Engineer: We start with a 75-residue minibinder against a DUF2147 domain-containing protein from Phyllobacteriaceae.

Target: MFLLATSADAAPADAIATTWLTHDGQGVVEFAPCGNRLCGHIVWLKTPIDDNGAPLTDRNNPNPKLRQRPICGLSVITGLAQDGSGGWDDGQIYDPKEGSAYDVALSLTGPDKLIVTGYLGVKALGQQFTWRRHQLPADQRCDTVTKAQQP

Starting binder: SLEEMEEILNAMVQEAKSMIKEIPRELASGKKSEKEAEELAKKAAKLMFILMQLKEILEEVREKKDASQGLKPYQ

Here is the predicted structure of the unmutated complex.
């Protein structure tokens, strides 16, 4: 009996499906499989509340109906597909500070170094960011209540 | 108003992004003219510069709007 998860594609998805500190240190993103794709959501924010003591919201979203949703727990990366070379591509990344989405690709270039490329149609003209694998204690997660029921 | 300025800038940013995304499709259409490809590359560079300027202005408008409402963005 062959072990399905360890024999076929374990290295690319398993290697990324952990928690990563963004390049500017402002947040931690956790990746997880979403069907045959890879998705990511925010699990920690350096500054999780505004000056009024309320949780940060998606207030720069161009859709007014979405502006009240909290940034903590927000799904910000969706739709990544394997690119056949050990990386992931063809996804979308949403930047709540800007209120805008971009195409996104990921490349794991070291055990704890993830190159995130945000682009508009042409990856070669994109911008690259380095995210670092980050051990996040469970009591520091900001999404624990909403994510406690996920496998 | 700051709200009206933000709305206009958001629309300009989205239009610039849309135009930038169309350039790779035009290049991939099989056009073989070296001059046409060079003009598309120049167009992409100009659009990227404009987009960067629009995003800077939009950030300033949002900061002023937040300050007028007693809100500050996270760091």
């Amino acid at each position: 009996m062959f072990l399905l998860a360890t024999s076929a594609d374990a290295a690319p998805a398993d290697a990324i499906a952990t928690t990563w500190l963004t390049h500017d240190g402002q947040g931690v993103v956790e990746f997880a499989p979403c069907g045959n794709r890879l998705c990511g959501h925010i699990v920690w924010l350096k500054t999780p509340i505004d000056d009024n003591g309320a949780p940060l919201t998606d207030r720069n979203n161009p859709n007014p109906k979405l502006r009240q949703r909290p940034i903590c727990g927000l799904s910000v990366i969706t739709g990544l597909a394997q690119d056949g070379s050990g990386g992931w591509d063809d996804g979308q990344i949403y930047d709540p500070k800007e209120g805008s989405a971009y195409d996104v690709a990921l490349s794991l270039t070291g055990p704890d170094k993830l190159i995130v490329t945000g682009y508009l149609g042409v990856k070669a003209l994109g911008q690259q960011f380095t995210w670092r694998r980050h051990q996040l204690p469970a009591d520091q997660r900001c999404d624990t209540v909403t994510k406690a029921q996920q496998p | 108003s700051l709200e009206e300025m933000e709305e206009i800038l958001n629309a300009m940013v989205q239009e610039a992004k849309s135009m930038i995304k169309e350039i790779p499709r035009e290049l991939a259409s099989g056009k073989k003219s070296e001059k046409e490809a060079e003009e598309l590359a120049k167009k992409a560079a100009k659009l990227m510069f404009i987009l960067m300027q629009l995003k800077e202005i939009l950030e300033e408008v949002r900061e002023k709007k937040d300050a007028s409402q007693g809100l500050k963005p996270y760091q």

How does it sit?

Analyst: Every structure and binding outcome here is computed, not measured. On the binder's first helix, K17, I20 and K21 gather around target L120, and P24 rests on G121 and V122. On the second, K55 pairs with target E98, R62 hydrogen-bonds to the backbone of N60 and E98, and D66 pairs with R59. The binder's tail lies across target D51, L56, R59 and K97.

Engineer: Is E6→Y beneficial, detrimental or neutral?

Analyst: Strongly detrimental, by prediction. Binder E6, on the first helix, only grazes target N60, yet the mutant has no reliable placement. That faint contact doesn't explain the loss.

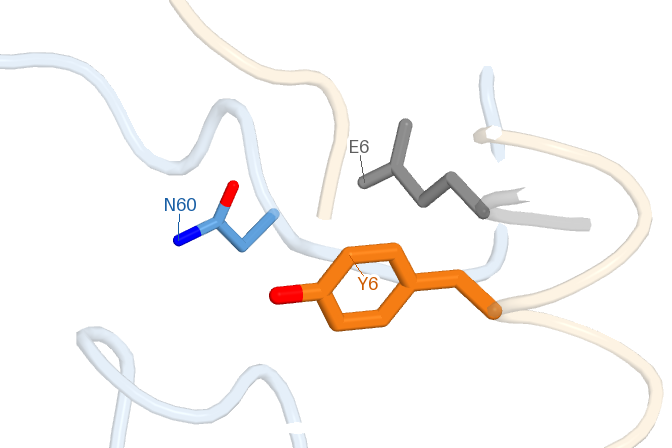
E6→Y beside target N60, overlaid on the earlier pose, with the old side chain gray, the new one orange and target residues blue. Here and below, any dashes link polar atoms that lie close in one sampled model; the text follows the consensus of the predictions, so the two can differ.

Engineer: How does Q75→N change affinity?

Analyst: Probably very little. The binder's last residue brushes target Q26 and T47, and the shorter amide does likewise, also skimming K97. Binder Y74 picks up target I71, but the starting design remains our template, the best so far.

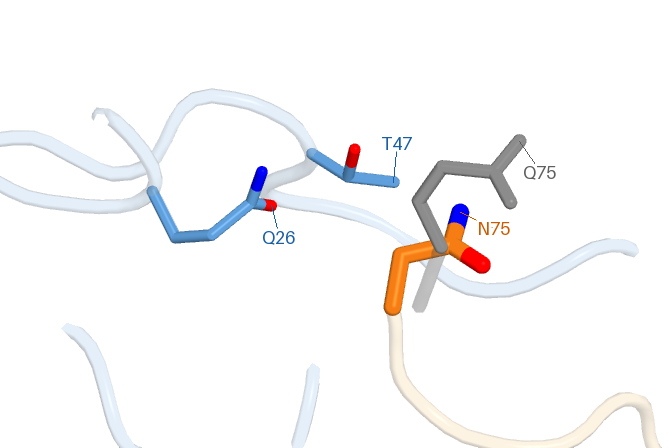
Q75→N with target Q26 and T47.

Engineer: True or false: Y74→S strengthens binding.

Analyst: False; predicted binding weakens. The tyrosine in the binder's tail lies against target L56 and K97, while serine makes no lasting contact, presumably being too small to reach.

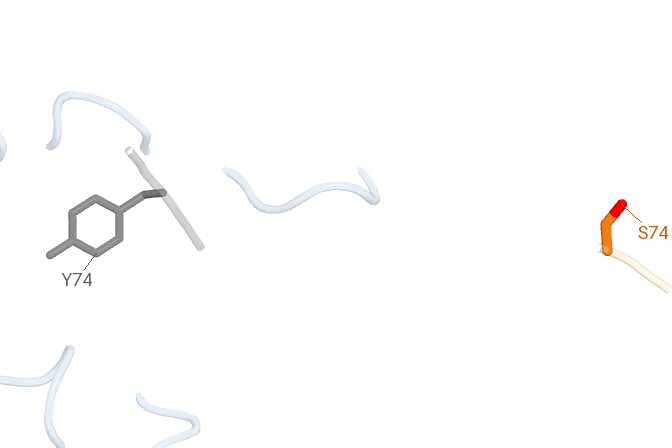
Y74→S, with no target residue near enough to draw.

Engineer: Does A44→L bind more tightly or more loosely than the template?

Analyst: More tightly, in the model, so it becomes the template. Alanine on the second helix has no stable contact, whereas leucine just reaches target L125. Binder M48 now settles against L125 too, and E7 forms a salt bridge with target R67. The gain may come from these together.

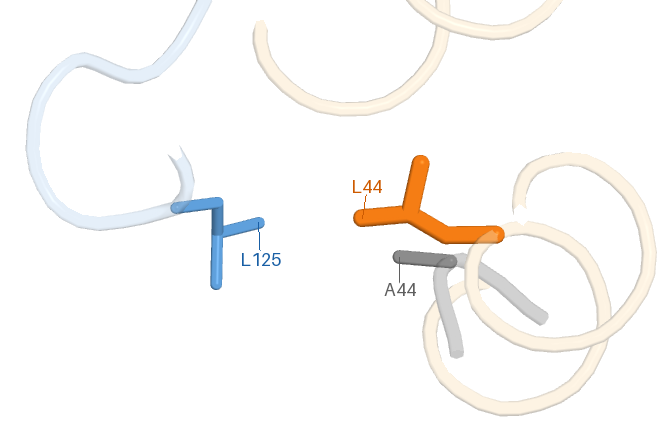
A44→L with target L125.

Engineer: Give me a call on R62→N: keep, cut or indifferent?

Analyst: Cut; predicted binding falls sharply, with no dependable pose left. From the second helix, arginine leans on target N60 and hydrogen-bonds to the backbone of N60 and E98. Asparagine is likely too short to span them.

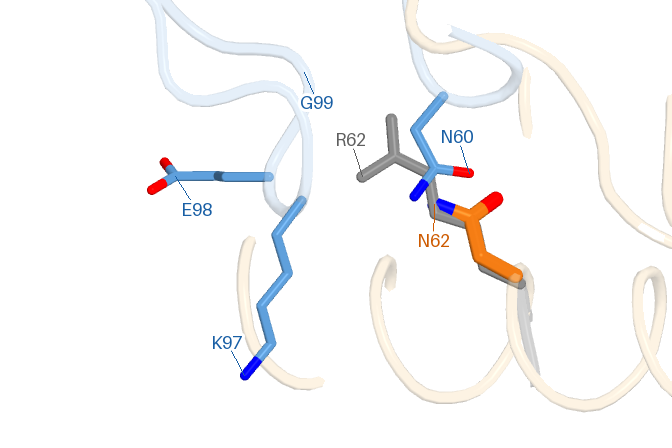
R62→N overlaid on the earlier pose, with target N60, K97, E98 and G99.

Engineer: Is E7→L + L71→K + Y74→H a gain-of-binding mutant?

Analyst: No, it is predicted to lose heavily and has no settled pose. In the template, binder E7 pairs with target R67, and L71 rests on D50 and R59. Binder Y74 now touches target L56, R59 and I71, with hydrogen bonds to R59 and the T57 backbone. All these change at once, so no single swap takes the blame.

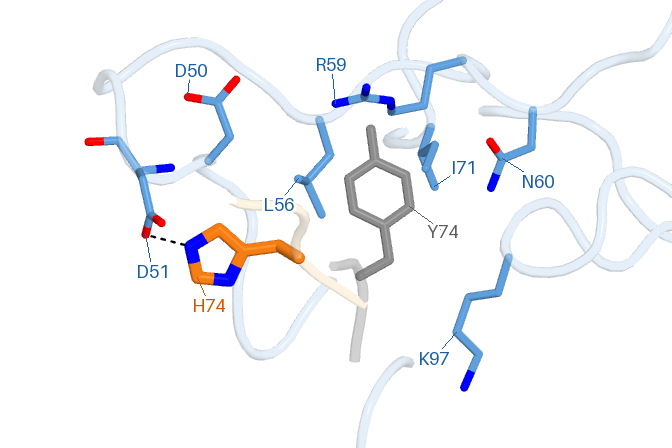
Y74→H with target D50, D51, L56, R59, N60, I71 and K97.

Engineer: Which label fits K21→R: beneficial, detrimental or neutral?

Analyst: Neutral, as computed. Both long, positive side chains pair with target D103 and lie against L120. Binder K17 adds contact with target Y102, to no clear benefit, so K21 stays.

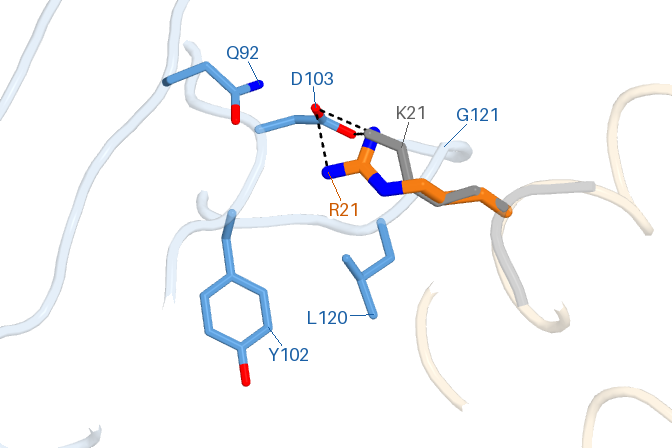
K21→R with target Q92, Y102, D103, L120 and G121.

Engineer: What does Y74→H alone do to affinity?

Analyst: Probably lowers it. Histidine holds none of tyrosine's contacts with target L56, T57, R59 and I71. Its smaller, more polar ring seems a poor match for the leucine and isoleucine there. The drop is milder than the triple mutant's, suggesting the other swaps add to that loss.

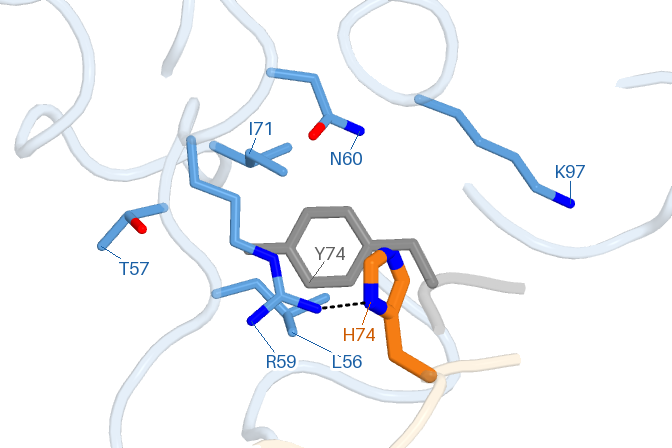
Y74→H with target L56, T57, R59, N60, I71 and K97.

Engineer: True or false: Y74→F improves binding.

Analyst: False; predicted binding is essentially unchanged, and tyrosine stays. Phenylalanine gives up the hydrogen bonds and retains only the packing against target L56. Taken with serine and histidine, this suggests a large, hydrophobic ring matters more than the hydroxyl.

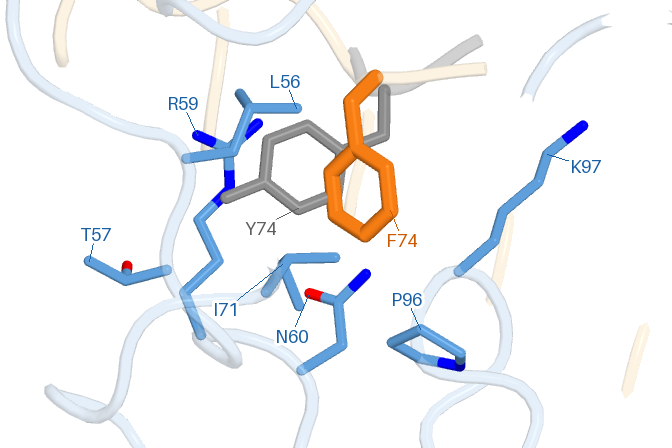
Y74→F with target L56, T57, R59, N60, I71, P96 and K97.

Engineer: Is E6→S tighter or looser than the template?

Analyst: Much looser, by prediction, with no trustworthy placement. Binder E6 still only skims target N60. Since small serine fares as badly as bulky tyrosine, crowding alone is an unlikely cause. The negative charge may matter near target R59 and R67, though the contacts don't establish that.

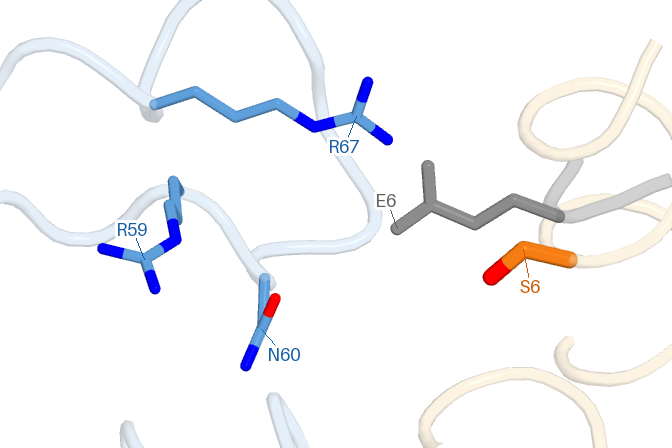
E6→S overlaid on the earlier pose, with target R59, N60 and R67.

Engineer: Keep, cut or indifferent on K17→M?

Analyst: Keep; modelled binding improves, and this is the new template. Lysine on the first helix hydrogen-bonds to target S100 and the A101 backbone and touches L120. Methionine drops those bonds and nestles against S100, Y102 and L120. An uncharged, flexible chain plausibly suits that largely hydrophobic patch, even though binder M48 loses touch with target L125.

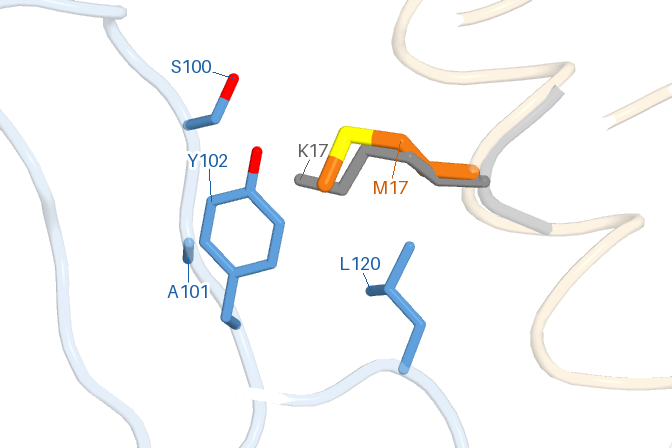
K17→M with target S100, A101, Y102 and L120.

Engineer: Does E6→S count as a gain of binding on this template?

Analyst: No, the predicted loss is again large and the pose uncertain. Here binder E6 grazes target R59, which fits the charge idea without proving it.

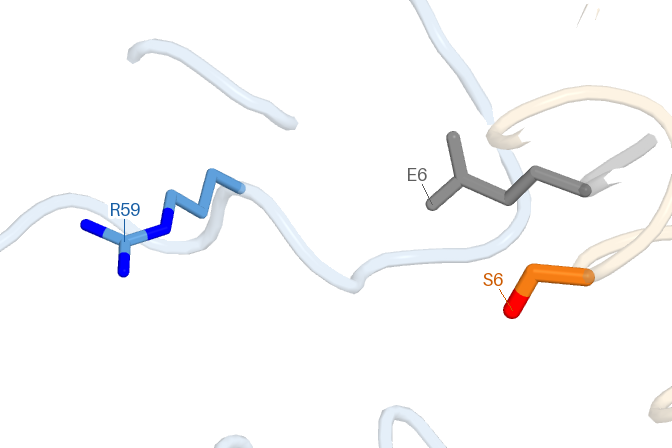
E6→S overlaid on the earlier pose, with target R59.

Engineer: Would you label P24→A + M52→P + D66→Y beneficial, detrimental or neutral?

Analyst: Beneficial, by prediction, and all three enter the template. On the first helix, A24 touches target G121 as well as V122, where proline touches only V122. Binder position 52, in the second helix, has no lasting contact either way. Farther along, Y66 trades aspartate's salt bridge with target R59 for packing against it and a hydrogen bond to its backbone.

Elsewhere, binder R25 meets target G121, M48 regains L125, R62 adds a hydrogen bond to N60, and K65 no longer sits near the like-charged R67. Binder K21 loses its bridge to target D103, and L71 leaves R59. Moving a proline between helices could reshape both, but no swap can be credited alone.

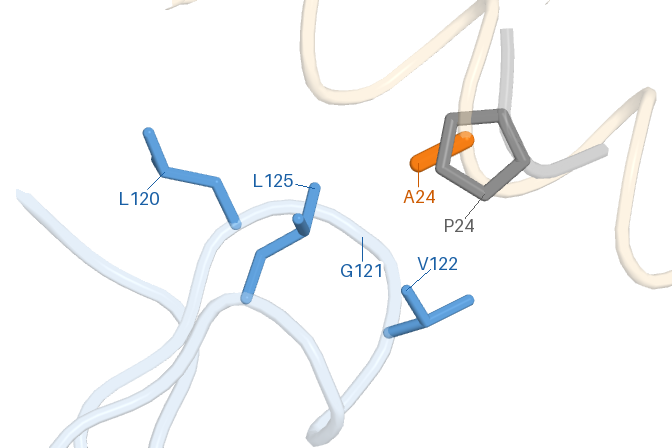
P24→A with target L120, G121, V122 and L125.

Engineer: How does N10→D + L71→N + Q75→D affect affinity?

Analyst: Probably lowers it. Binder position 10, on the first helix, grazes target P62 and R67 either way. In the tail, N71 hydrogen-bonds to target N52 in place of leucine's packing on D50, and D75 loses the backbone hydrogen bond that Q75 now makes to K97. Also gone are binder E7's bridge to target R67, M48's contact with L125 and K72's backbone bond to D51. The losses seem to outweigh the new bond, but the swaps can't be separated.

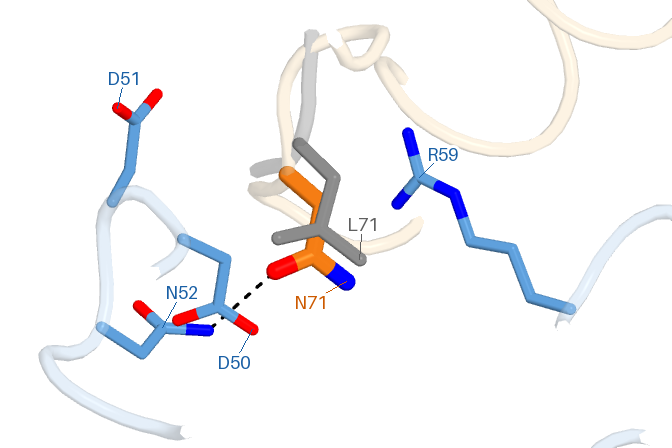
L71→N with target D50, D51, N52 and R59.

Engineer: True or false: E7→K + R62→L + K72→V strengthens binding.

Analyst: False; predicted binding is far weaker, and no convincing pose emerges. Lysine would put a positive charge where binder E7 pairs with target R67. Leucine cannot make R62's side-chain hydrogen bonds. Valine could disturb the tail, where K72 rests on target D51 and bonds through its backbone to D51 and R59. Any of these could contribute.

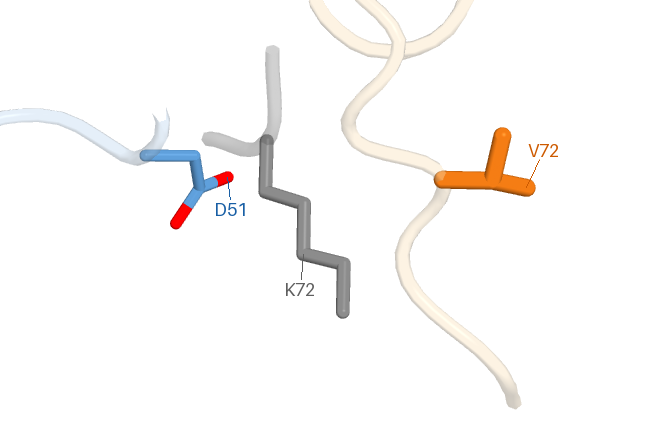
K72→V overlaid on the earlier pose, with target D51.

Engineer: Does S68→A bind more tightly or more loosely?

Analyst: Neither; it is expected to bind about as well, so serine stays. At this position, late in the second helix, neither side chain holds a target contact.

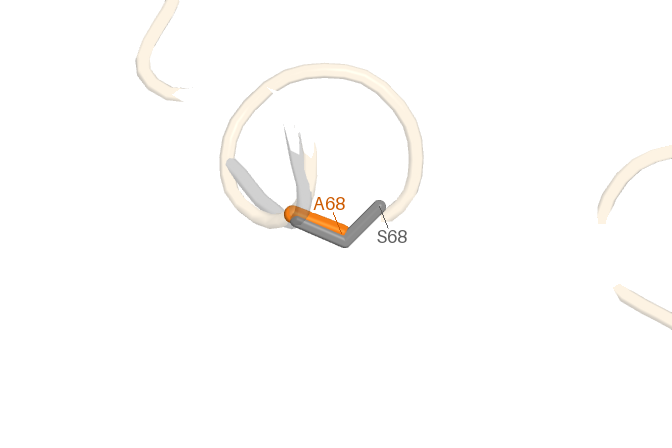
S68→A, with no target residue close enough to show.

Engineer: Which design comes out best?

Analyst: The one carrying K17→M + P24→A + A44→L + M52→P + D66→Y. It is predicted to bind far better than the start, with a confidently modelled interface.

Final binder: SLEEMEEILNAMVQEAMSMIKEIARELASGKKSEKEAEELAKKLAKLMFILPQLKEILEEVREKKYASQGLKPYQ

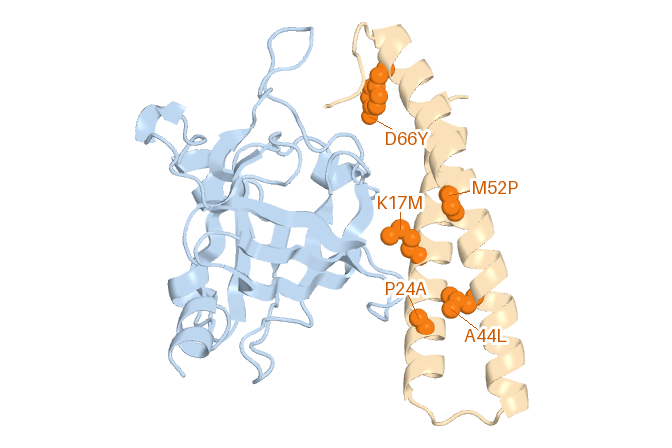
The final complex, target pale blue and binder pale orange, with side chains that differ from the start as orange spheres.

Engineer: What does this target want from a binder?

Analyst: The predictions favor hydrophobic cover for target Y102, L120, V122 and L125, supplied by binder M17, I20, A24, L44 and M48. They favor arginine at 62, reaching the backbone of target N60 and E98, and tyrosine or phenylalanine at 74, against L56. Around these, the best design pairs binder E7 with target R67, R25 with D103 and K55 with E98, while Y66 lies on R59 and the tail's backbone bonds to D51, R59 and K97.

Binder positions 68 and 75 tolerate the conservative swaps tried, and 21 accepts either lysine or arginine. The predictions argue against shortening R62, putting a small or more polar side chain at 74, or replacing E6, however slight its contact looks.